User: The target is a Fis family transcriptional regulator from Bacillus: MGAAEHQYKEIILTNGGVCLVDEEDFYYLSKFKWHKRKSDGYVARTVYDKGNFKTIRMHREILKPPPELVVDHINRDKLDNRRENLRIATRSQNTANSIKPSTNKSGYKGVHYRKDQRKWRACIRVNQKNISLGQYDDPEKAARAYNKAAVEYFGEYARLNELPKEDE

The starting design is an 88-residue minibinder: MDKELRRALRVLIFLAREENSPDADAFIDFLEPLMLIMSEEEQNRFKNALVKALKKGKVTSENALEAGKKILEAAGIDIEEFAKKISQ

Computed backbone of the complex, before any changes:
């Protein structure tokens, strides 16, 4: 075994699987329980203090960037939190590194691409009527409009699109 | 997890996300591990309270965080105690 390589450890996530951290960070990080967020895949933990919830993200806890900057996963594996895979970046740089599925089929309920308008249209069917919810440059924005309308029309019976968090 | 609870939870999460605040985002993050450690009885109480609040229109994109806290409390869930179990 090459002891000169970056020695790493695995931290078991409470909702299944593991993430990678450097051995030097393992002792501190292992004092807490971590999970993989379903919304965006980041490893995080939640604290509750004096009525306020706070999310602590492992990659930010490791690098402790200035508040206005983010931490980027170089190889895009959000479960790989070794320092060699992390870098401090601007939000623009982080967005450029992310991969979004490139598909003409939206995969979102109620969302269709309109080639003649070069926009994504959101629609919801209520009482056999198709109600337009607008046009958007981004299929996720159209999907959010659908979800909002679905809640208003169907309440607890709404079947919502699963959407990532917009700004991380 | 119960299908009705799953659907109701999706609605709560959507509304909390539309509230668009750091506290609401952290509340959403709390809900996932919470479901993993709640007893079946606790989940049923939470489901019943949540479904009732949603049907009455008491949960909105402007109050989802506070409504969510009240629903958990009404279900007999000690938020502080469970948050410690989740994170420590």
């Amino acid at each position: 075994m090459g002891a000169a390589e970056h020695q790493y450890k695995e931290i078991i996530l409470t909702n299944g699987g593991v993430c990678l951290v450097d051995e030097e960070d393992f002792y501190y990080l292992s004092k807490f329980k971590w999970h993989k967020r379903k919304s965006d895949g980041y490893v995080a933990r939640t604290v509750y203090d004096k009525g306020n919830f706070k999310t602590i993200r492992m990659h930010r806890e490791i690098l402790k960037p200035p508040p206005e900057l983010v931490v980027d996963h170089i190889n895009r594996d959000k479960l790989d939190n070794r320092r060699e895979n992390l870098r401090i970046a601007t939000r623009s740089q982080n967005t450029a590194n992310s991969i979004k599925p490139s598909t003409n089929k939206s995969g979102y309920k109620g969302v269709h691409y309109r080639k003649d308008q070069r926009k994504w249209r959101a629609c919801i069917r209520v009482n056999q009527k198709n109600i337009s919810l607008g046009q958007y440059d981004d299929p996720e924005k159209a999907a959010r409009a659908y979800n909002k309308a679905a809640v208003e029309y169907f309440g607890e019976y709404a079947r919502l699109n699963e959407l990532p968090k917009e700004d991380e | 997890m119960d299908k009705e609870l799953r659907r109701a939870l999706r609605v709560l999460i959507f509304l909390a996300r539309e509230e668009n605040s750091p506290d609401a985002d952290a509340f959403i993050d709390f809900l996932e591990p919470l479901m993993l450690i709640m007893s079946e009885e606790e989940q049923n109480r939470f489901k019943n309270a949540l479904v009732k609040a949603l049907k009455k229109g008491k949960v909105t994109s402007e109050n989802a965080l506070e409504a969510g806290k009240k629903i958990l409390e009404a279900a007999g869930i000690d938020i502080e105690e469970f948050a410690k179990k989740i994170s420590q």

How does it sit?

Expert: Every structure and effect on binding here comes from computation, not experiment. The binder's second helix runs along the target's strands, with its Asp29 forming a salt bridge to target Arg37. Binder Ala26, Phe27, Phe30, Leu65, Lys69 and Ile79 surround target Phe53. On the first helix, binder Phe14 rests against target Asn147, Lys148, Val151 and Leu160. This design is the incumbent until a better one replaces it, and each mutation is made on the incumbent.

User: Is binding preserved in the R10L design?

Expert: Yes, it is predicted to be essentially preserved. Binder Arg10 forms a salt bridge with target Glu162, whereas leucine finds no lasting partner, so the bridge seems dispensable. The incumbent stays.

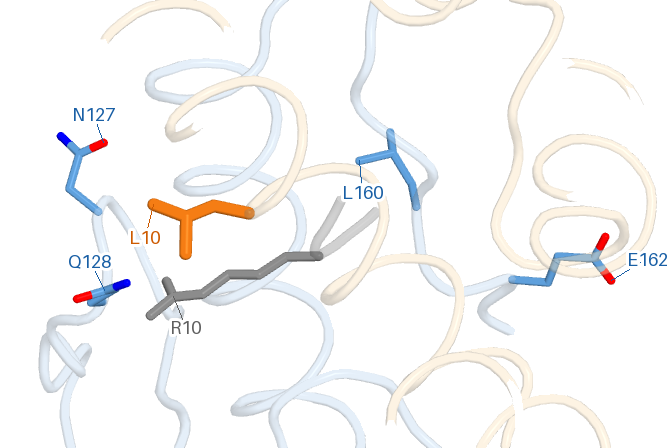
R10L near target Asn127, Gln128, Leu160 and Glu162, with the old side chain gray, the new one orange and target residues blue. The close-ups each come from a single predicted structure, whose polar contacts are dashed; some don't hold up in repeat predictions, and the text doesn't count them.

User: How would you describe the impact of D23E?

Expert: Positive, by prediction. In the binder's second helix, Asp23 only grazes target Asn52 and Phe53. Glutamate lies against both and hydrogen-bonds to the Phe53 backbone. Its extra reach apparently outweighs contacts lost elsewhere with target Thr55, Thr46 and Asn15. This design becomes the incumbent.

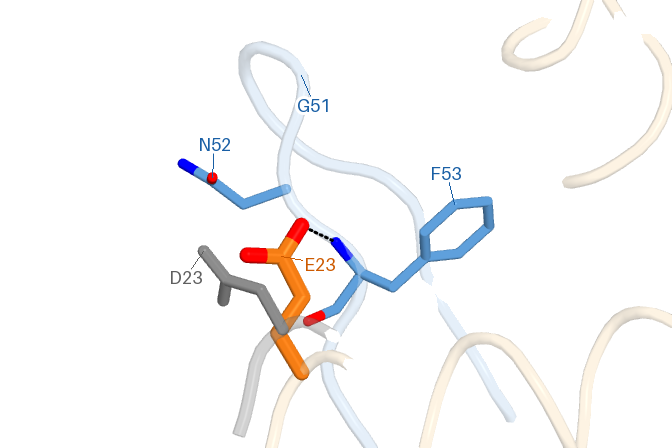
D23E beside target Gly51, Asn52 and Phe53.

User: What is the expected outcome of K69V relative to the incumbent?

Expert: Likely severely impaired. Binder Lys69, in the fourth helix, leans on target Phe53 and hydrogen-bonds to the backbone of target Gly51. Short, branched valine probably cannot do either job, though this design yields no reliable placement to inspect. Lysine stays.

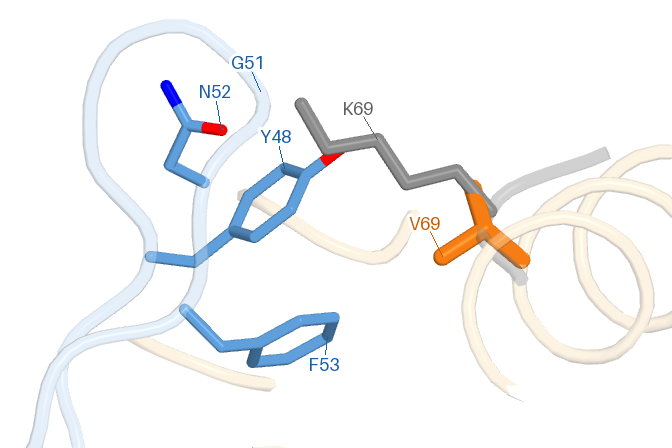
K69V with target Tyr48, Gly51, Asn52 and Phe53.

User: Verdict on A26G?

Expert: Detrimental, as modelled. Binder Ala26 nestles against target Phe53 and Lys54; glycine instead makes a backbone hydrogen bond to target Thr46. Binder Asp29 and Phe30 regain contacts, but Glu23 loses its hold on target Phe53. Removing the methyl group may loosen both packing and helix, so alanine stays.

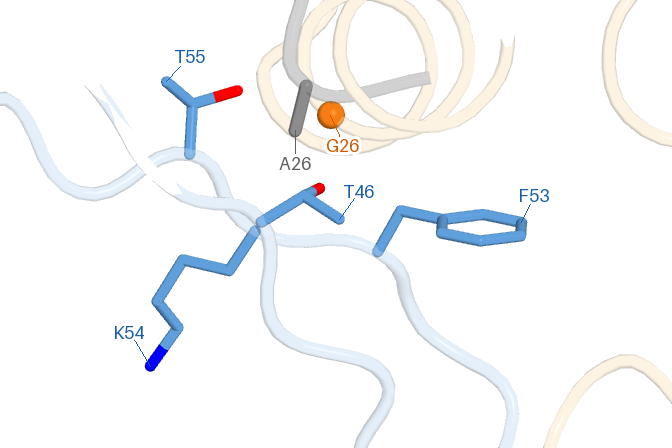
A26G among target Thr46, Phe53, Lys54 and Thr55.

User: Is A26N worth pursuing?

Expert: Not for binding, which is predicted to be about unchanged. Asparagine keeps alanine's packing and hydrogen-bonds to target Thr55 and the Phe53 backbone, while binder Asp29 and Phe30 regain contacts. However, binder Glu23 loses its packing and its bond to that same backbone, so gains and losses may cancel.

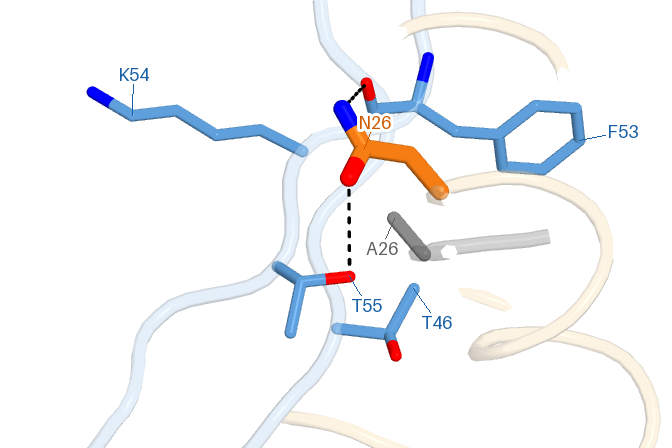
A26N among target Thr46, Phe53, Lys54 and Thr55.

User: Choose one label for K55A: beneficial, detrimental or neutral.

Expert: Neutral, by prediction. Binder Lys55, in the third helix, touches target Glu156, and alanine gives that up. The contact appears to contribute little, and the incumbent stands.

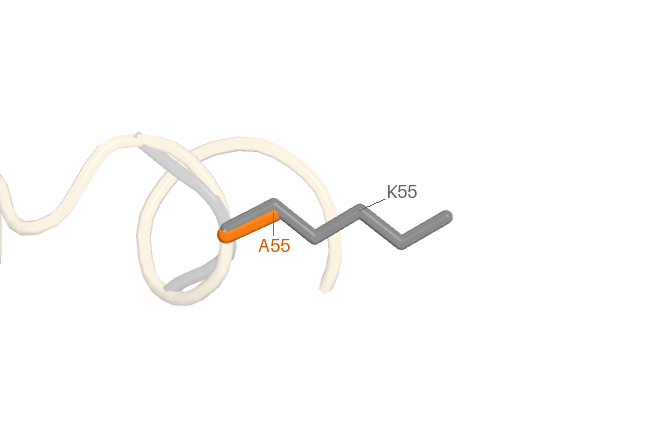
K55A, with the old binder laid onto the new pose and no target residue close enough to draw.

User: Does R10N preserve binding?

Expert: Yes, essentially, as computed. Short, neutral asparagine drops the salt bridge to target Glu162, and binder Glu32 loses its bridge to target Lys38. As with leucine, removing the charge brings no clear cost or gain, so arginine remains.

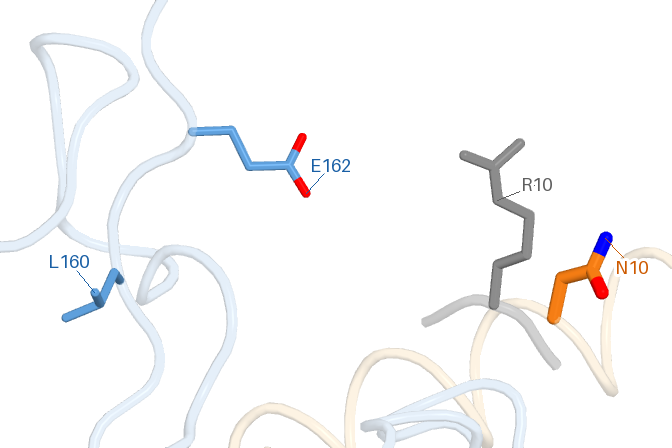
R10N near target Leu160 and Glu162.

User: What impact does F14L have?

Expert: Negligible, the prediction suggests. The ring of binder Phe14 covers the patch around target Val151 and Leu160; the smaller leucine makes no stable contact, and the binder shifts. The contacts don't explain why this costs so little. Phenylalanine is retained.

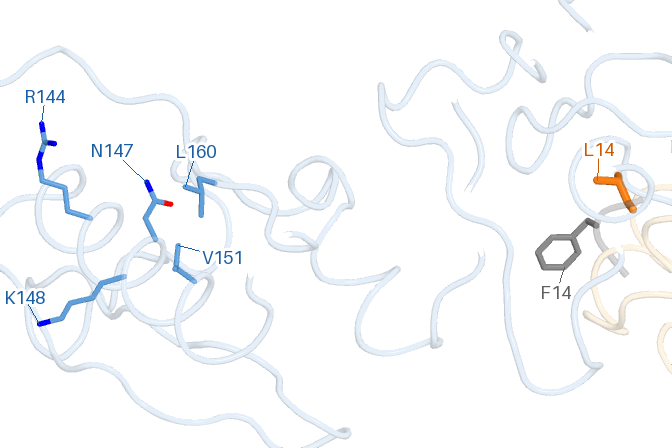
F14L facing target Arg144, Asn147, Lys148, Val151 and Leu160.

User: Report the expected outcome of F30Y.

Expert: Likely comparable to the incumbent, which stays. Either ring at binder position 30 meets target Phe53. The binder repositions, and the added hydroxyl brings no evident benefit.

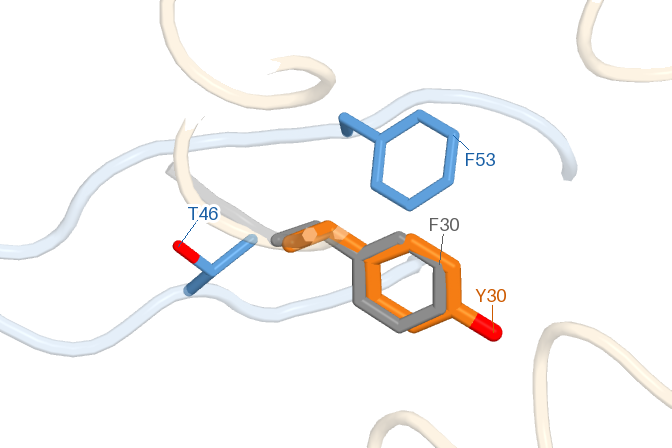
F30Y beside target Thr46 and Phe53.

User: Your verdict on P33L?

Expert: Strongly beneficial, as predicted. Binder Pro33 has no lasting target contact, whereas leucine packs against target His35. Binder Asp25 gains a salt bridge to target Arg37, binder Leu36 meets target Asn15, and binder Ser87 hydrogen-bonds to the backbone of target Thr46, although the bridge to target Lys38 goes. Proline lacks the amide hydrogen that helices use, so leucine may steady the second helix as well as adding nonpolar contact. The incumbent now carries D23E and P33L.

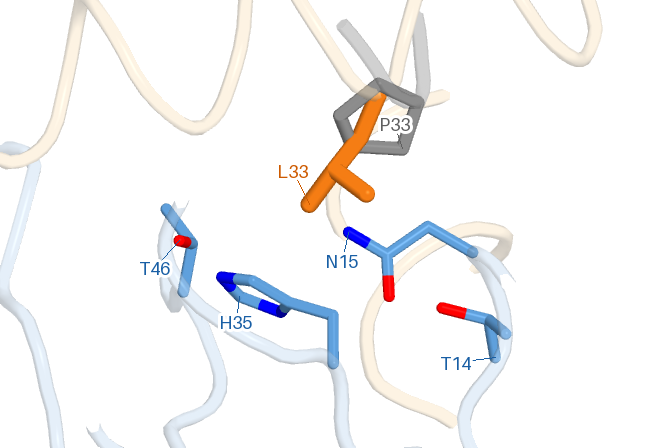
P33L with target Thr14, Asn15, His35 and Thr46.

User: Is V51K worth taking further?

Expert: Not for binding; the prediction is about unchanged. Binder Val51, in the third helix, just brushes target Glu156. Lysine offers a complementary charge but forms no stable pairing.

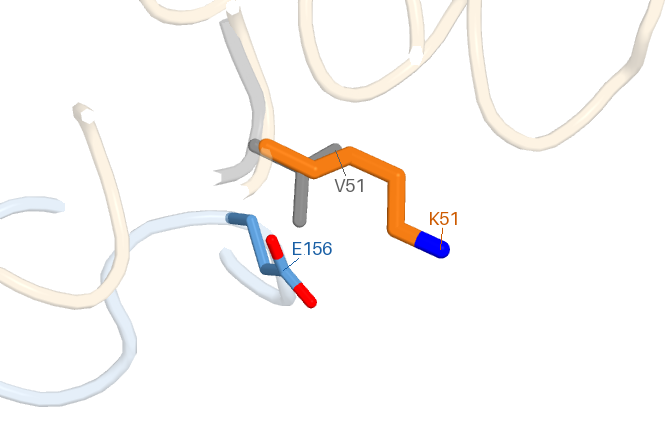
V51K near target Glu156.

User: Is I28V beneficial, detrimental or neutral?

Expert: Neutral, as modelled. Although binder position 28 lies in the second helix, neither isoleucine nor the smaller valine steadily engages the target. The incumbent holds.

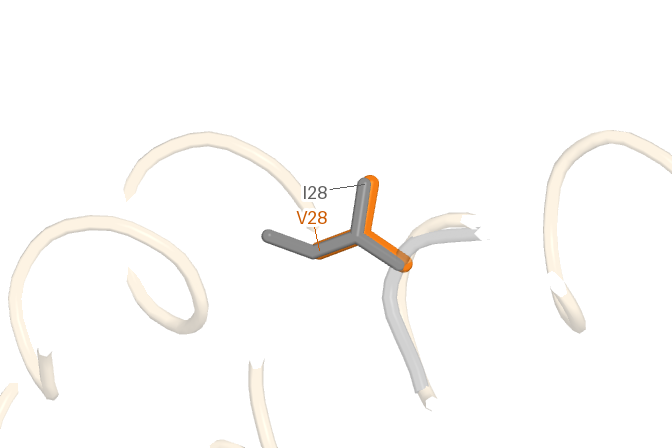
I28V, with no target residue close enough to draw.

User: Is binding preserved with A26T?

Expert: Yes, it is expected to be essentially preserved. Threonine keeps alanine's contacts with target Phe53 and Lys54, reaches target Thr46 and hydrogen-bonds to target Thr55. Losing binder Asp25's bridge to target Arg37 and binder Glu32's contact with target Lys38 may offset this. Alanine stays.

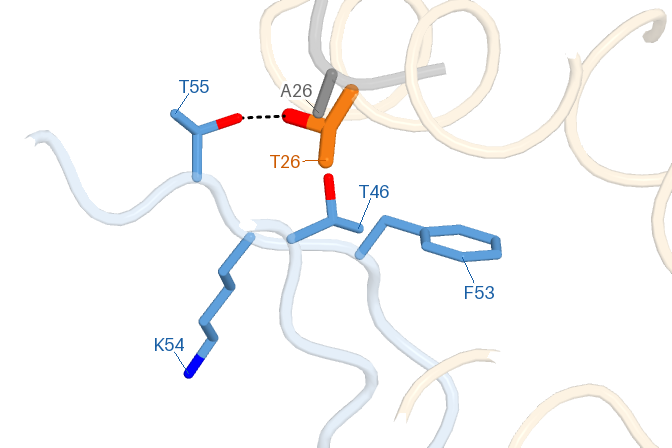
A26T among target Thr46, Phe53, Lys54 and Thr55.

User: How would you describe the effect of A26R?

Expert: Strongly negative, by prediction, so it is dropped. Arginine still touches target Phe53 and Lys54, but the binder moves, and its Asp29 trades packing against target Arg37 for target His35. The long side chain probably fits poorly, and its charge may be unwelcome beside target Lys54.

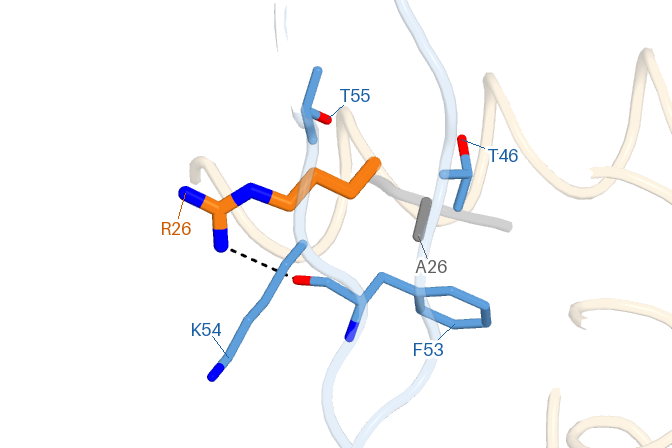
A26R among target Thr46, Phe53, Lys54 and Thr55.

User: How is E23W expected to compare with the incumbent?

Expert: Likely impaired. Tryptophan still lies against target Asn52 and Phe53, but the backbone hydrogen bond disappears and the binder shifts. Bulk seems a poor substitute for glutamate's well-placed acceptor, so glutamate stays.

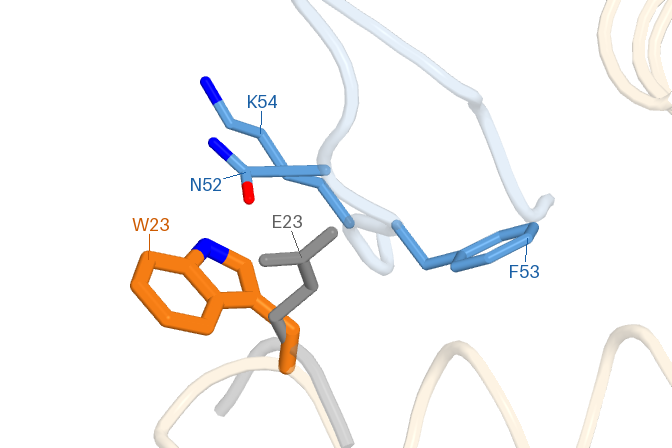
E23W near target Asn52, Phe53 and Lys54, with the old binder laid onto the new pose.

User: And the verdict on A26M?

Expert: Strongly detrimental, as computed, and not kept. Methionine adds target Thr55 to alanine's contacts, and binder Phe30 reaches target Thr46, yet the binder is displaced. Since methionine is uncharged, length is the likelier problem it shares with arginine.

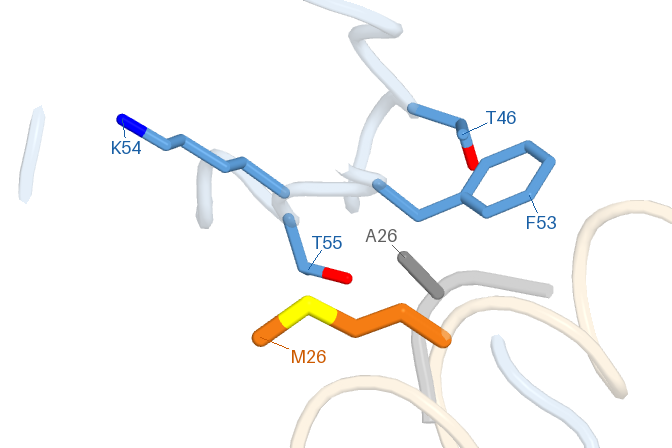
A26M among target Thr46, Phe53, Lys54 and Thr55.

User: Is E80F worth pursuing?

Expert: Not for binding, where little change is predicted. In the binder's fifth helix, glutamate and phenylalanine both rest on target Tyr48, and an aromatic partner offers no apparent advantage.

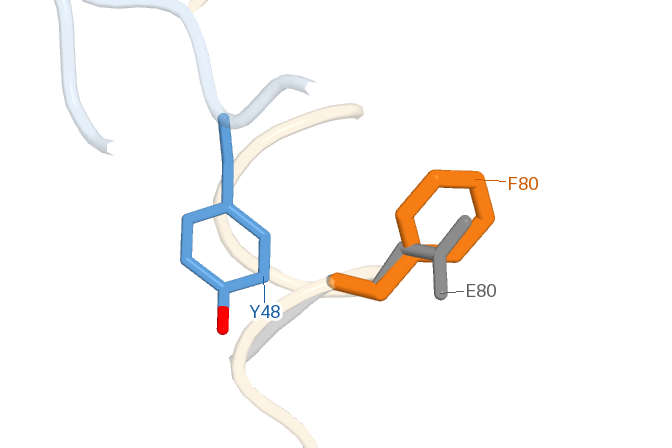
E80F beside target Tyr48.

User: Which design is best overall?

Expert: The one carrying D23E and P33L, predicted to bind far better than the start and with a confidently modelled interface: MDKELRRALRVLIFLAREENSPEADAFIDFLELLMLIMSEEEQNRFKNALVKALKKGKVTSENALEAGKKILEAAGIDIEEFAKKISQ

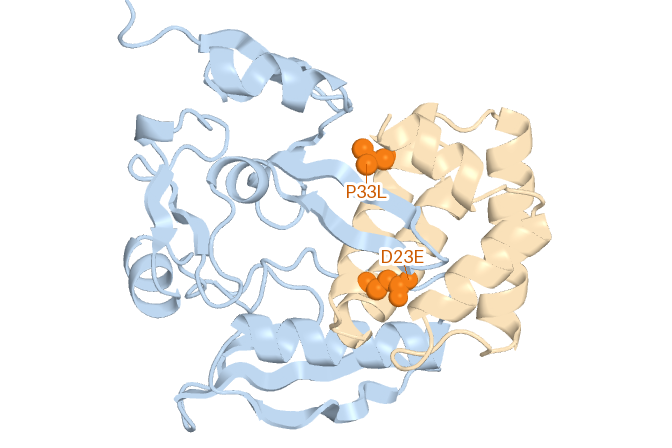
The final complex, with the target pale blue, the binder pale orange and the D23E and P33L side chains as orange spheres.

User: What does this target want from a binder?

Expert: The predictions favor a second helix seated closely on the target's strands. On the binder, that means glutamate at 23 to reach the backbone of target Phe53, leucine rather than proline at 33 against target His35, and a compact residue at 26, where alanine, asparagine and threonine fare similarly. They also favor keeping binder Lys69, whose long side chain spans target Phe53 and Gly51.

Binder position 30 accepts phenylalanine or tyrosine. Binder Phe27 and Ile79 also enclose target Phe53, and binder Asp25 and Asp29 pair with target Arg37, though no mutation tests them. Binder positions 10, 14, 28, 51, 55 and 80 tolerate the substitutions tried without gaining from them.

The predictions argue against glycine or long side chains at binder position 26, tryptophan at 23 and valine at 69, all of which alter the close fit around target Phe53.